Interviewer: The target is a Rieske domain-containing protein, or possibly one domain of it, with this sequence: MDFKKRNWVRVALSVEELGIDEKQVIEADADGKMVCIGKYDGNLFAFAQKCPHAGGFFKEGIIDNAGNVLCPRHRYKFCVKNGRNVSGEGYYLKHWPVEVREEGVFVGLEAGGWKLF

The binder is an antibody Fv, its heavy chain (HC) and light chain (LC) each numbered sequentially. It starts as: VH: EVQLLESGGGLVQPGGSLRLSCAASGFTISSYNMSWVRQAPGKGLEWVSSIRRGSGRTYYADSVKGRFTISRDNSKNTLYLQMNSLRAEDTAVYYCARTNGKVSRRLFDIDVWGQGTTVTVSS VL: QAVLTQPASLSASPGASASLTCTLRSGLNVGKFGIYWYQQKPGSPPQYLLRYISDSDKQQGSGVPSRFSGSKDASANAGILLISGLQSEDEADYYCMILHGNRLVFGGGTKLTVL

Computed backbone of the complex, before any changes:
């Protein structure tokens, strides 16, 4: 479990404003970073726009009955909950936590700097 | 001073094509979400298409999807709308619009509008 | 069913107040959206008036007089544009707008006549 500080960014005023249906994937702007938001079993998940293998944008994809998003180019499957490559090709889909708060929908980006040097 | 100036409108036959241009001054076009909004004669405002700042991801109203293409040329600081397979119902004033996306990711106020360019689709 | 519904016209006297409504369709909750308002005078492009989310989260457009204000009526599922102290120059078309998904959605507009 990662206990690092996160940079929580509001991507919408509400789930209703997102306009997202069950098993749908949409794009959202998280402080200038475009991410995908998926809805599965009533919960929201954030993940990278592109398949980690070779591209292909998930925004045209749908989430299957098992909670996986399918890369449109190569058919690789990724669990939206944890980013695992469930079809077994050895990749991980970058993902971020989503919180639904009274003041909006937030995505927890990594708080970090390249300025370590 | 921030300005948007549209051009490229005109009279065209059904099935024809036009390319609209919107020259931006006073700001960097790729730093803002940009949109086209149209208004048919005597009618209300209708969103047509948007292009996101940075990434350049594009979105379209269902009525134009597959026929219209929004794009930008950052070196010319210019937004475009390529309109193909034009129909009579595409007749409208087309406005170039800047949405306030540079400072706040949630604000979608259209804070700058162009003067509009008129497209008439008639046999 | 239209996403946003506005009355086609409204009349009010100089010095009075006008309350312009923007009703969201069934299934959408006005409390969950920012409501954006635009004014358009004949022969001119629209101009941004204001955005209203809540009393603690609202913004007036640049140069827009304080007599223009936004609110919401939860029981009517509607955004409200209030124009107090009506002046003849307020005669215009008024449009509401929301963001829904990645789309900008306009209402049909209200023609305000000041008589």
């Amino acid at each position: 479990m990662d206990f690092k500080k996160r940079n929580w960014v509001r991507v919408a005023l509400s789930v209703e404003e997102l306009g997202i249906d069950e098993k749908q994937v949409i794009e959202a702007d998280a402080d200038g970073k475009m991410v995908c938001i998926g809805k599965y079993d009533g919960n929201l998940f954030a993940f990278a726009q592109k398949c980690p293998h070779a591209g292909g944008f998930f925004k045209e994809g749908i989430i299957d009955n098992a909670g996986n998003v399918l890369c449109p180019r190569h058919r690789y499957k990724f669990c939206v909950k944890n980013g695992r490559n469930v079809s077994g090709e050895g990749y991980y889909l970058k993902h971020w936590p989503v919180e639904v708060r009274e003041e909006g929908v937030f995505v927890g980006l990594e708080a970090g700097g390249w300025k370590l040097f | 001073e921030v300005q948007l100036l549209e051009s490229g409108g005109g009279l065209v036959q059904p099935g024809g094509s036009l390319r609209l241009s919107c020259a931006a001054s006073g700001f960097t076009i790729s730093s803002y979400n940009m949109s086209w909004v149209r208004q048919a004669p005597g009618k209300g405002l209708e969103w047509v298409s948007s292009i996101r700042r940075g990434s350049g991801r594009t979105y379209y109203a269902d009525s134009v999807k597959g026929r219209f293409t929004i794009s930008r040329d950052n070196s010319k600081n210019t937004l475009y709308l390529q309109m193909n397979s034009l129909r009579a119902e595409d007749t409208a004033v087309y406005y170039c619009a800047r949405t306030n996306g540079k400072v706040s990711r949630r604000l979608f106020d259209i804070d700058v509008w162009g003067q509009g360019t008129t497209v008439t689709v008639s046999s | 069913q239209a996403v946003l519904t506005q009355p086609a016209s409204l009349s009010a006297s100089p010095g009075a107040s006008a309350s312009l409504t923007c009703t969201l369709r069934s299934g959408l909750n006005v409390g969950k959206f920012g409501i954006y308002w635009y004014q358009q005078k004949p022969g001119s492009p629209p101009q941004y008036l204001l955005r209203y989310i809540s009393d603690s989260d609202k913004q007036q457009g640049s140069g827009v007089p304080s007599r223009f204000s936004g609110s919401k009526d939860a029981s009517a599922n509607a955004g409200i544009l209030l124009i107090s102290g009506l002046q003849s120059e307020d005669e215009a078309d008024y449009y509401c707008m929301i963001l829904h998904g990645n789309r900008l959605v306009f209402g049909g507009g209200t023609k305000l006549t000041v008589l």

Where does it sit?

Designer: On strands and loops that mix acidic residues, including E16, E17, E27 and D29, with hydrophobic L13, M34 and F57 and basic R10 and K59. Binder residues carry HC or LC; the rest are the target's. All structures and binding effects here are model predictions, so experiments might show something different.

Interviewer: Are HC K102P, HC R105K and LC D57E together harmful or helpful?

Designer: Helpful, the prediction says, so this mutant becomes the incumbent, the design that further mutations build on. Previously without steady contacts, HC 102 now grazes D29 and G32, and HC 105 grazes D31. The longer LC E57 keeps the salt bridge to R10, and HC R57 gains packing against E60. No single mutation can take the credit.

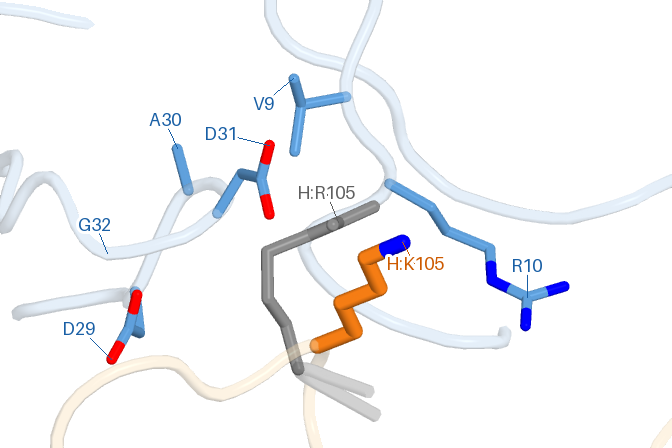
HC R105K near target D29, D31 and G32, with the old side chain gray, the new one orange and target residues blue. Each close-up shows one of several predicted models, with close polar atoms joined by dashes; a bond that most other predictions lack is treated as absent in the text.

Interviewer: Do HC R53L, HC S104T and LC G101Y strengthen or weaken the complex?

Designer: They weaken it greatly, as modelled. HC L53 still rests against M34 but loses arginine's salt bridge to D29 and hydrogen bond to the G32 backbone. LC Y101 trades a backbone bond with E17 for packing against G19, and HC 104 stops brushing D31 and G32. The lost polar contacts probably matter.

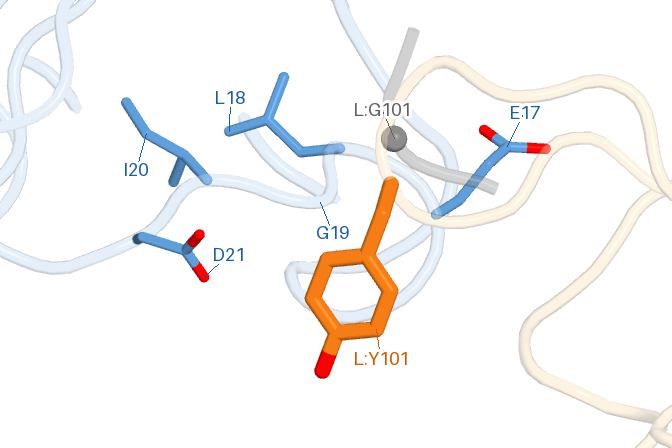
LC G101Y beside target E17, L18 and G19.

Interviewer: Do HC Y59F, HC R106K and LC K32I give better affinity than the incumbent has?

Designer: No, far poorer predicted affinity. In the incumbent, HC Y59 lies against E60, HC R106 pairs with E17 and bonds to the V11 backbone, and LC K32 meets S14 and E16. The mutant has no reliable placement, so which contacts fail is unknown.

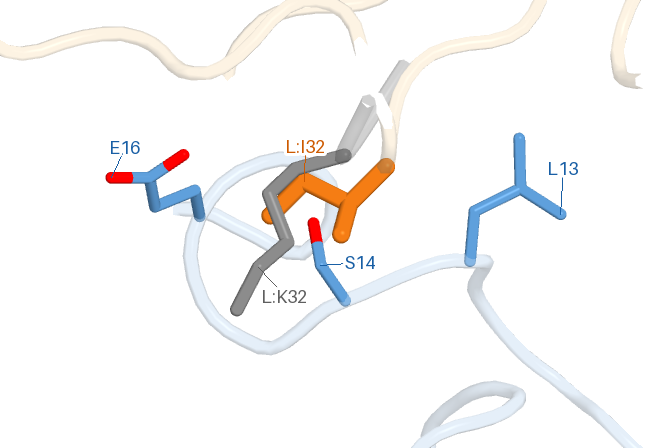
LC K32I laid onto the incumbent's pose, near target L13, S14 and E16.

Interviewer: With HC S55K, LC G27A, LC L99I and LC G101D, does the mutant bind more tightly?

Designer: No, computed binding is much weaker. The binder shifts, and HC 55 loses its hydrogen bond to E27 and packing against F57. LC 27 leaves E16, and LC 99 loosens from E17. LC D101 keeps the backbone bond to E17, though its charge may suit this acidic loop poorly.

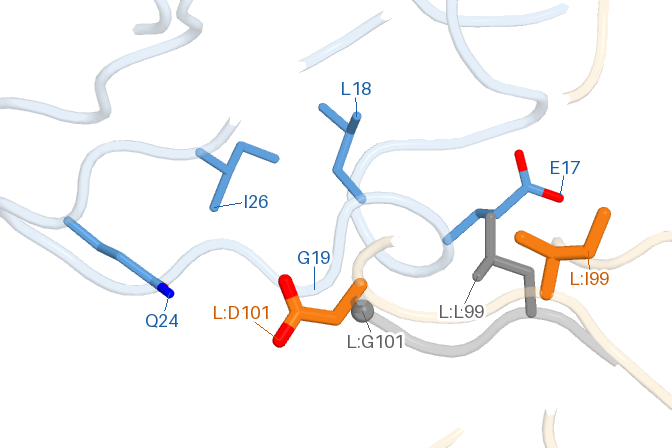
LC G101D and LC L99I with target E17, L18 and G19.

Interviewer: Do HC T99I, LC F33Y and LC N102G harm or help?

Designer: They are predicted to help, and all are carried forward. LC 102 exchanges glancing contacts for a backbone-to-backbone hydrogen bond with E17, perhaps because glycine lets the loop bend more freely. LC G101 gains a backbone bond to E16, and HC S55 to K59. LC Y33 covers E16 and E17 as phenylalanine does, while HC 99 still makes no steady contact.

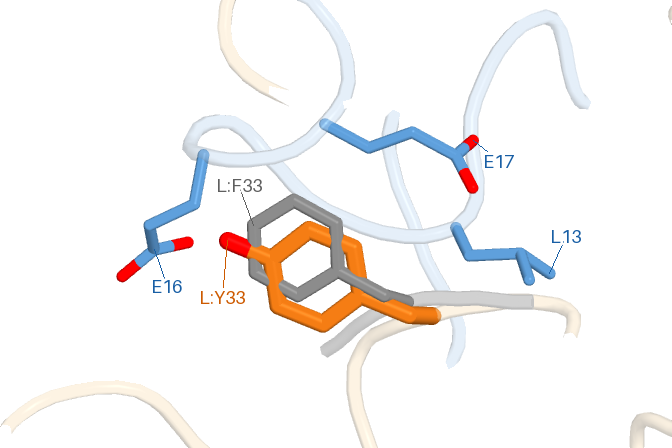
LC F33Y beside target L13, E16 and E17.

Interviewer: Is the complex stronger or weaker with HC I29L, HC L107P, LC I53V and LC G101K?

Designer: Stronger in the prediction, making this the new incumbent. LC 101 extends its backbone bonding from E16 to E17 as well, and settles against G19. Lysine's positive charge plausibly suits these acidic surroundings, though its effect isn't isolated. The smaller LC V53 still meets L13, and neither HC position engages the target before or after.

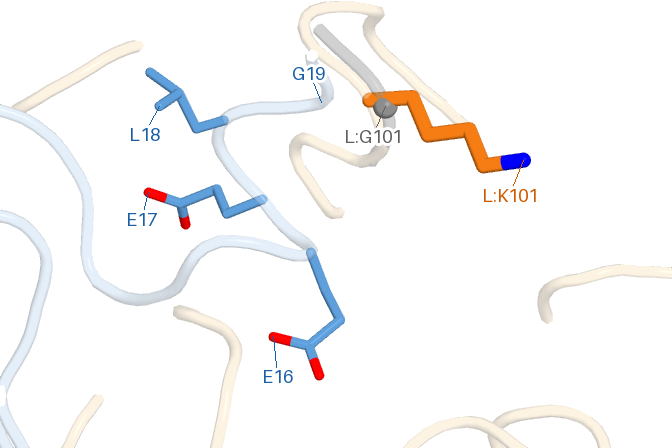
LC G101K alongside target E16, E17, L18 and G19.

Interviewer: Does affinity improve with HC G56Q, LC Y33I and LC L99H?

Designer: No, it is expected to be far poorer. The incumbent's HC G56 skims K59, while LC Y33 and LC L99 both press against E17. Replacing the ring and the leucine could spoil that fit, but there is no dependable structure to show it.

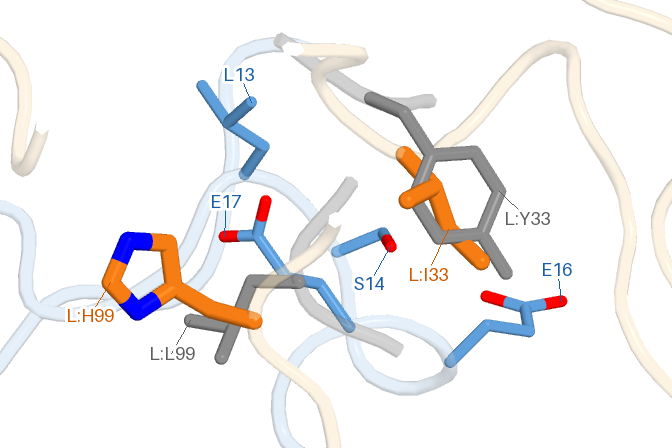
LC Y33I and LC L99H near target E16 and E17.

Interviewer: Is binding tighter with HC R53Y, HC S55D, HC P102E and LC R51D?

Designer: No, modelled binding is far weaker. HC Y53 hydrogen-bonds to D29 but cannot replace the salt bridge. HC 55 loses E27, F57 and K59, and HC 102 leaves D29. LC 51, in the framework, has no steady contact either way. Every mutation makes the binder more negative, probably a poor match for this site.

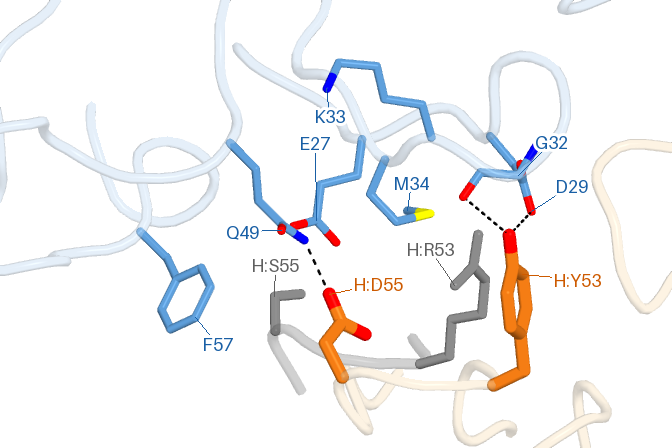
HC R53Y and HC S55D among target E27, D29, M34 and F57.

Interviewer: Are HC R52F, HC S55R, LC Y33F and LC L99I harmful or helpful?

Designer: Harmful, by prediction. HC F52 loses arginine's bond to the E27 backbone and only brushes M34. HC R55 keeps F57 but gives up the bonds to E27 and K59, suggesting that small serine fits better. Both LC positions retain their packing.

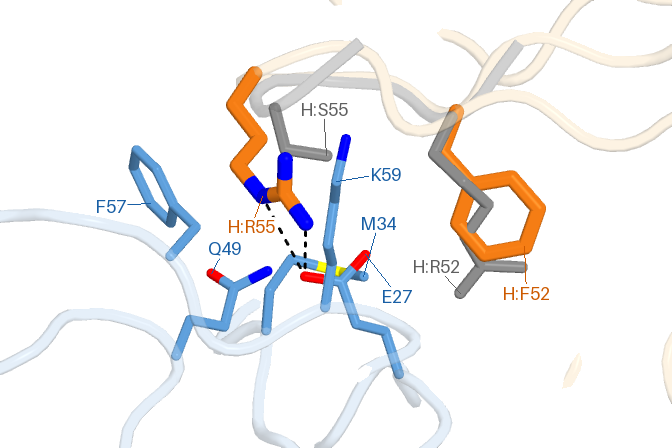
HC S55R and HC R52F near target E27, M34 and F57, with the old binder laid onto the new pose.

Interviewer: Do HC R53K, LC K32W, LC Y33N and LC L99R strengthen or weaken the complex?

Designer: They are computed to weaken it severely. They alter both the HC contact with D29 and the LC contacts along S14, E16 and E17. Lysine preserves the charge at HC 53, but without a trustworthy pose I can't say whether it preserves the salt bridge.

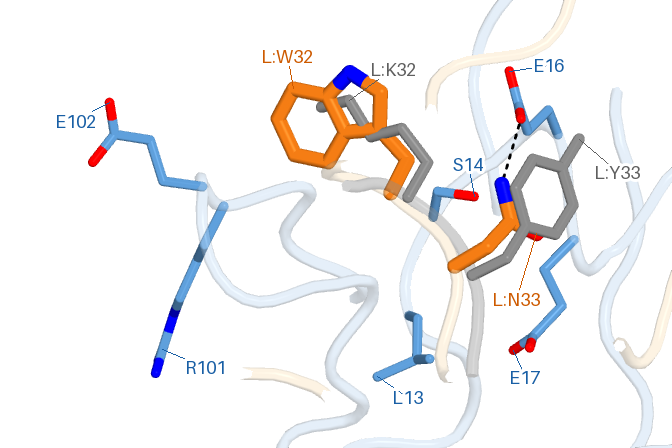
LC K32W and LC Y33N with target S14, E16 and E17.

Interviewer: Do HC G54L, HC Y59L, HC K105E and LC R51E give better affinity?

Designer: No, predicted affinity falls steeply. HC 54 stays marginal, HC 59 and HC 105 lose faint contacts with E27 and D31 respectively, and HC R57 loses its bond to V25. Such modest changes hardly explain the drop. Charge repulsion may contribute, even though LC 51 makes no steady contact.

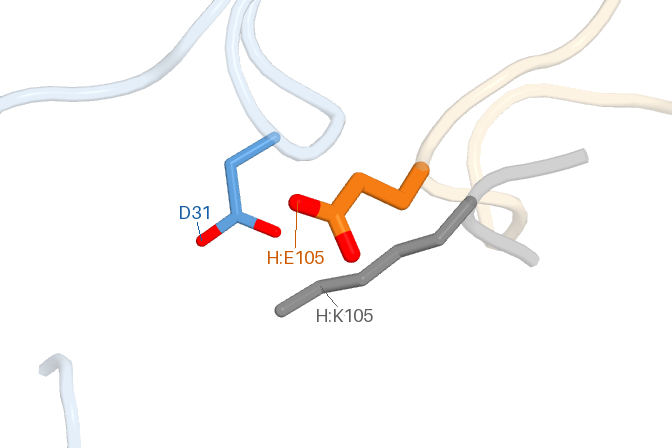
HC K105E with target D31.

Interviewer: Does the mutant with HC R57G, LC E57V and LC L99D bind more tightly?

Designer: No, far more weakly, according to the model. No credible pose emerges, so I can only infer why. Glycine removes the HC side chain that reaches the V25 and K59 backbones, valine cannot form a salt bridge with R10, and aspartate puts an acid where leucine meets E17.

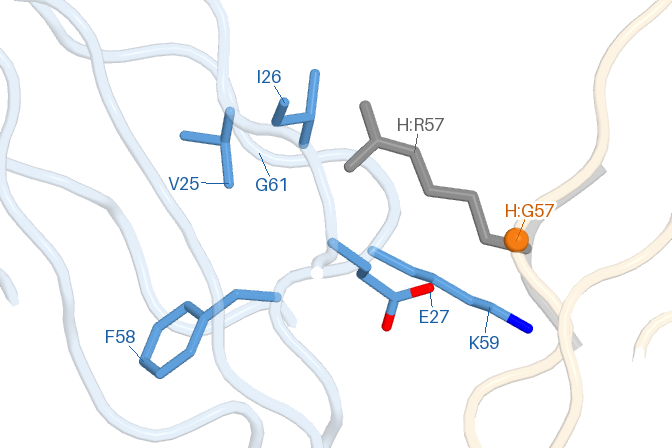
HC R57G laid onto the incumbent's pose, near target V25, E27 and K59.

Interviewer: What about HC R52I, HC P102L, LC V53I and LC K101R: harmful or helpful?

Designer: Neither, apparently: predicted binding is about equal, and the incumbent stays. LC R101 keeps lysine's contacts and adds a salt bridge to D21, while LC I53 still meets L13. However, HC 52 loses its bond to E27, and HC 102 eases off D29. Gains and losses may cancel.

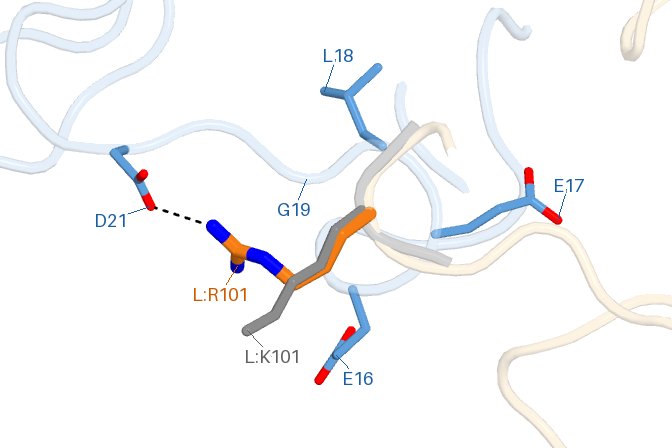
LC K101R beside target E16, E17, G19 and D21.

Interviewer: Do HC R57W, LC E57I, LC L99R and LC H100R make the complex stronger or weaker?

Designer: Weaker, as computed. The binder moves, and HC W57 lies against Q24 instead of bonding to V25 and K59. LC 57 loses the R10 salt bridge, and LC 100 remains peripheral. LC R99 forms a salt bridge with E17, seemingly too little to compensate.

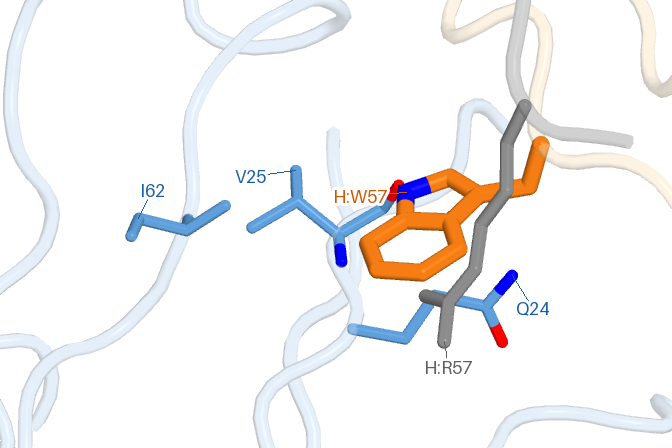
HC R57W near target Q24, V25 and I62, with the old binder laid onto the new pose.

Interviewer: Do LC K32R, LC E57Q and LC K101S improve on the incumbent's affinity?

Designer: No, expected affinity is much poorer. The original residues engage S14, R10 and the loop around E17, respectively. Glutamine lacks the charge to pair with R10, and serine removes a positive charge near the acids. Either might matter, but the mutant's placement is too uncertain to tell.

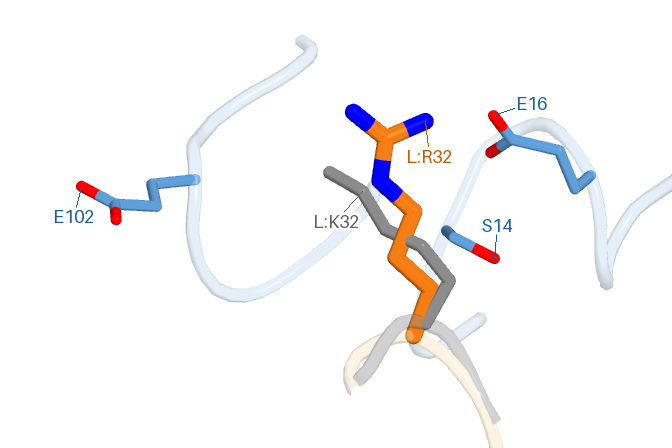
LC K32R laid onto the incumbent's pose, near target S14, E16 and E102.

Interviewer: Is binding tighter with HC R53S, HC S55Q and LC K32Y?

Designer: No, it is predicted to be much weaker. The short HC S53 loses D29, G32 and M34, and HC Q55 keeps F57 without serine's hydrogen bonds. HC R57 also loses its bonds to the target backbone. LC Y32 retains S14 and adds E16, so the damage probably lies on the HC side.

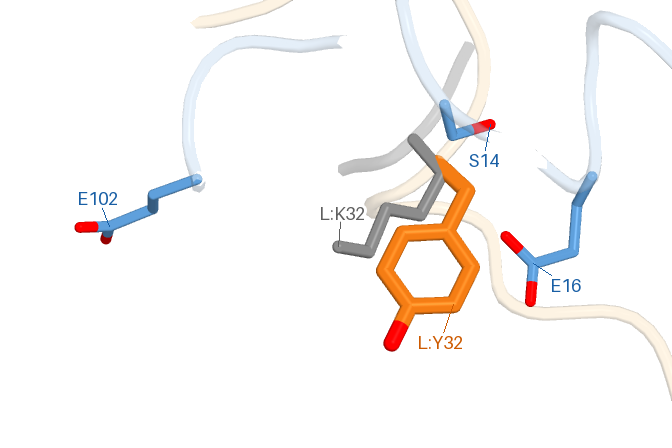
LC K32Y beside target S14, E16 and E102.

Interviewer: Are HC R53G, HC R57K, LC K101R and LC G102N harmful or helpful?

Designer: Very harmful, the prediction suggests. HC G53 has no side chain to reach D29, HC K57 may not reproduce arginine's bonds to V25 and K59, and LC N102 may undo the backbone bond to E17. With no convincing pose, these remain inferences.

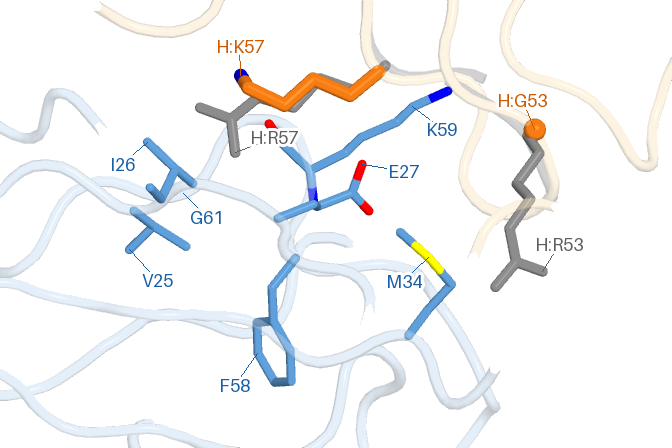
HC R57K and HC R53G laid onto the incumbent's pose, near target V25, E27, M34 and K59.

Interviewer: Which design comes out best overall?

Designer: The one carrying HC I29L, T99I, K102P, R105K and L107P, with LC F33Y, I53V, D57E, G101K and N102G. It is predicted to bind far better than the starting design, though its modelled interface is only moderately certain. Its sequence is: VH: EVQLLESGGGLVQPGGSLRLSCAASGFTLSSYNMSWVRQAPGKGLEWVSSIRRGSGRTYYADSVKGRFTISRDNSKNTLYLQMNSLRAEDTAVYYCARINGPVSKRPFDIDVWGQGTTVTVSS VL: QAVLTQPASLSASPGASASLTCTLRSGLNVGKYGIYWYQQKPGSPPQYLLRYVSDSEKQQGSGVPSRFSGSKDASANAGILLISGLQSEDEADYYCMILHKGRLVFGGGTKLTVL

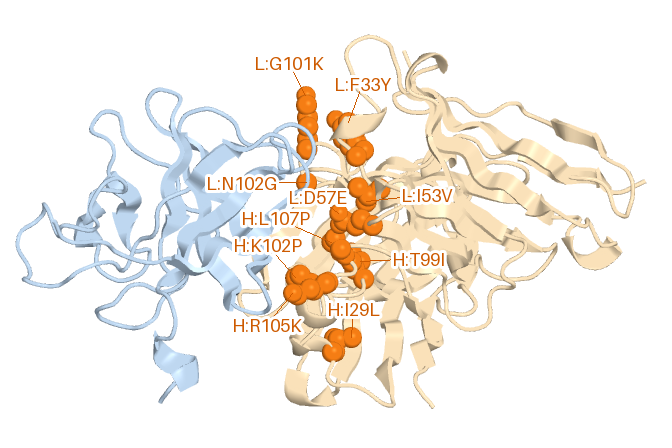
The whole final complex, with the target pale blue, the binder pale orange and side chains that differ from the start as orange spheres.

Interviewer: So what does this target want from a binder?

Designer: Mutations come in groups, so individual preferences are inferred. On the HC, the predictions favor arginine at 53 to pair with D29, small polar serine at 55 for E27 and K59, and arginine at 57 to reach the V25 and K59 backbones.

On the LC, they favor following the target's acidic loop closely: lysine at 32, an aromatic ring at 33, leucine at 99, lysine or perhaps arginine at 101, and glycine at 102 for backbone bonding. LC 53 suits valine or isoleucine against L13, and LC 57 an acid facing R10.

They argue against replacing HC R53 or HC R57, enlarging HC S55, neutralizing LC 57, or adding negative charge near the target's acids.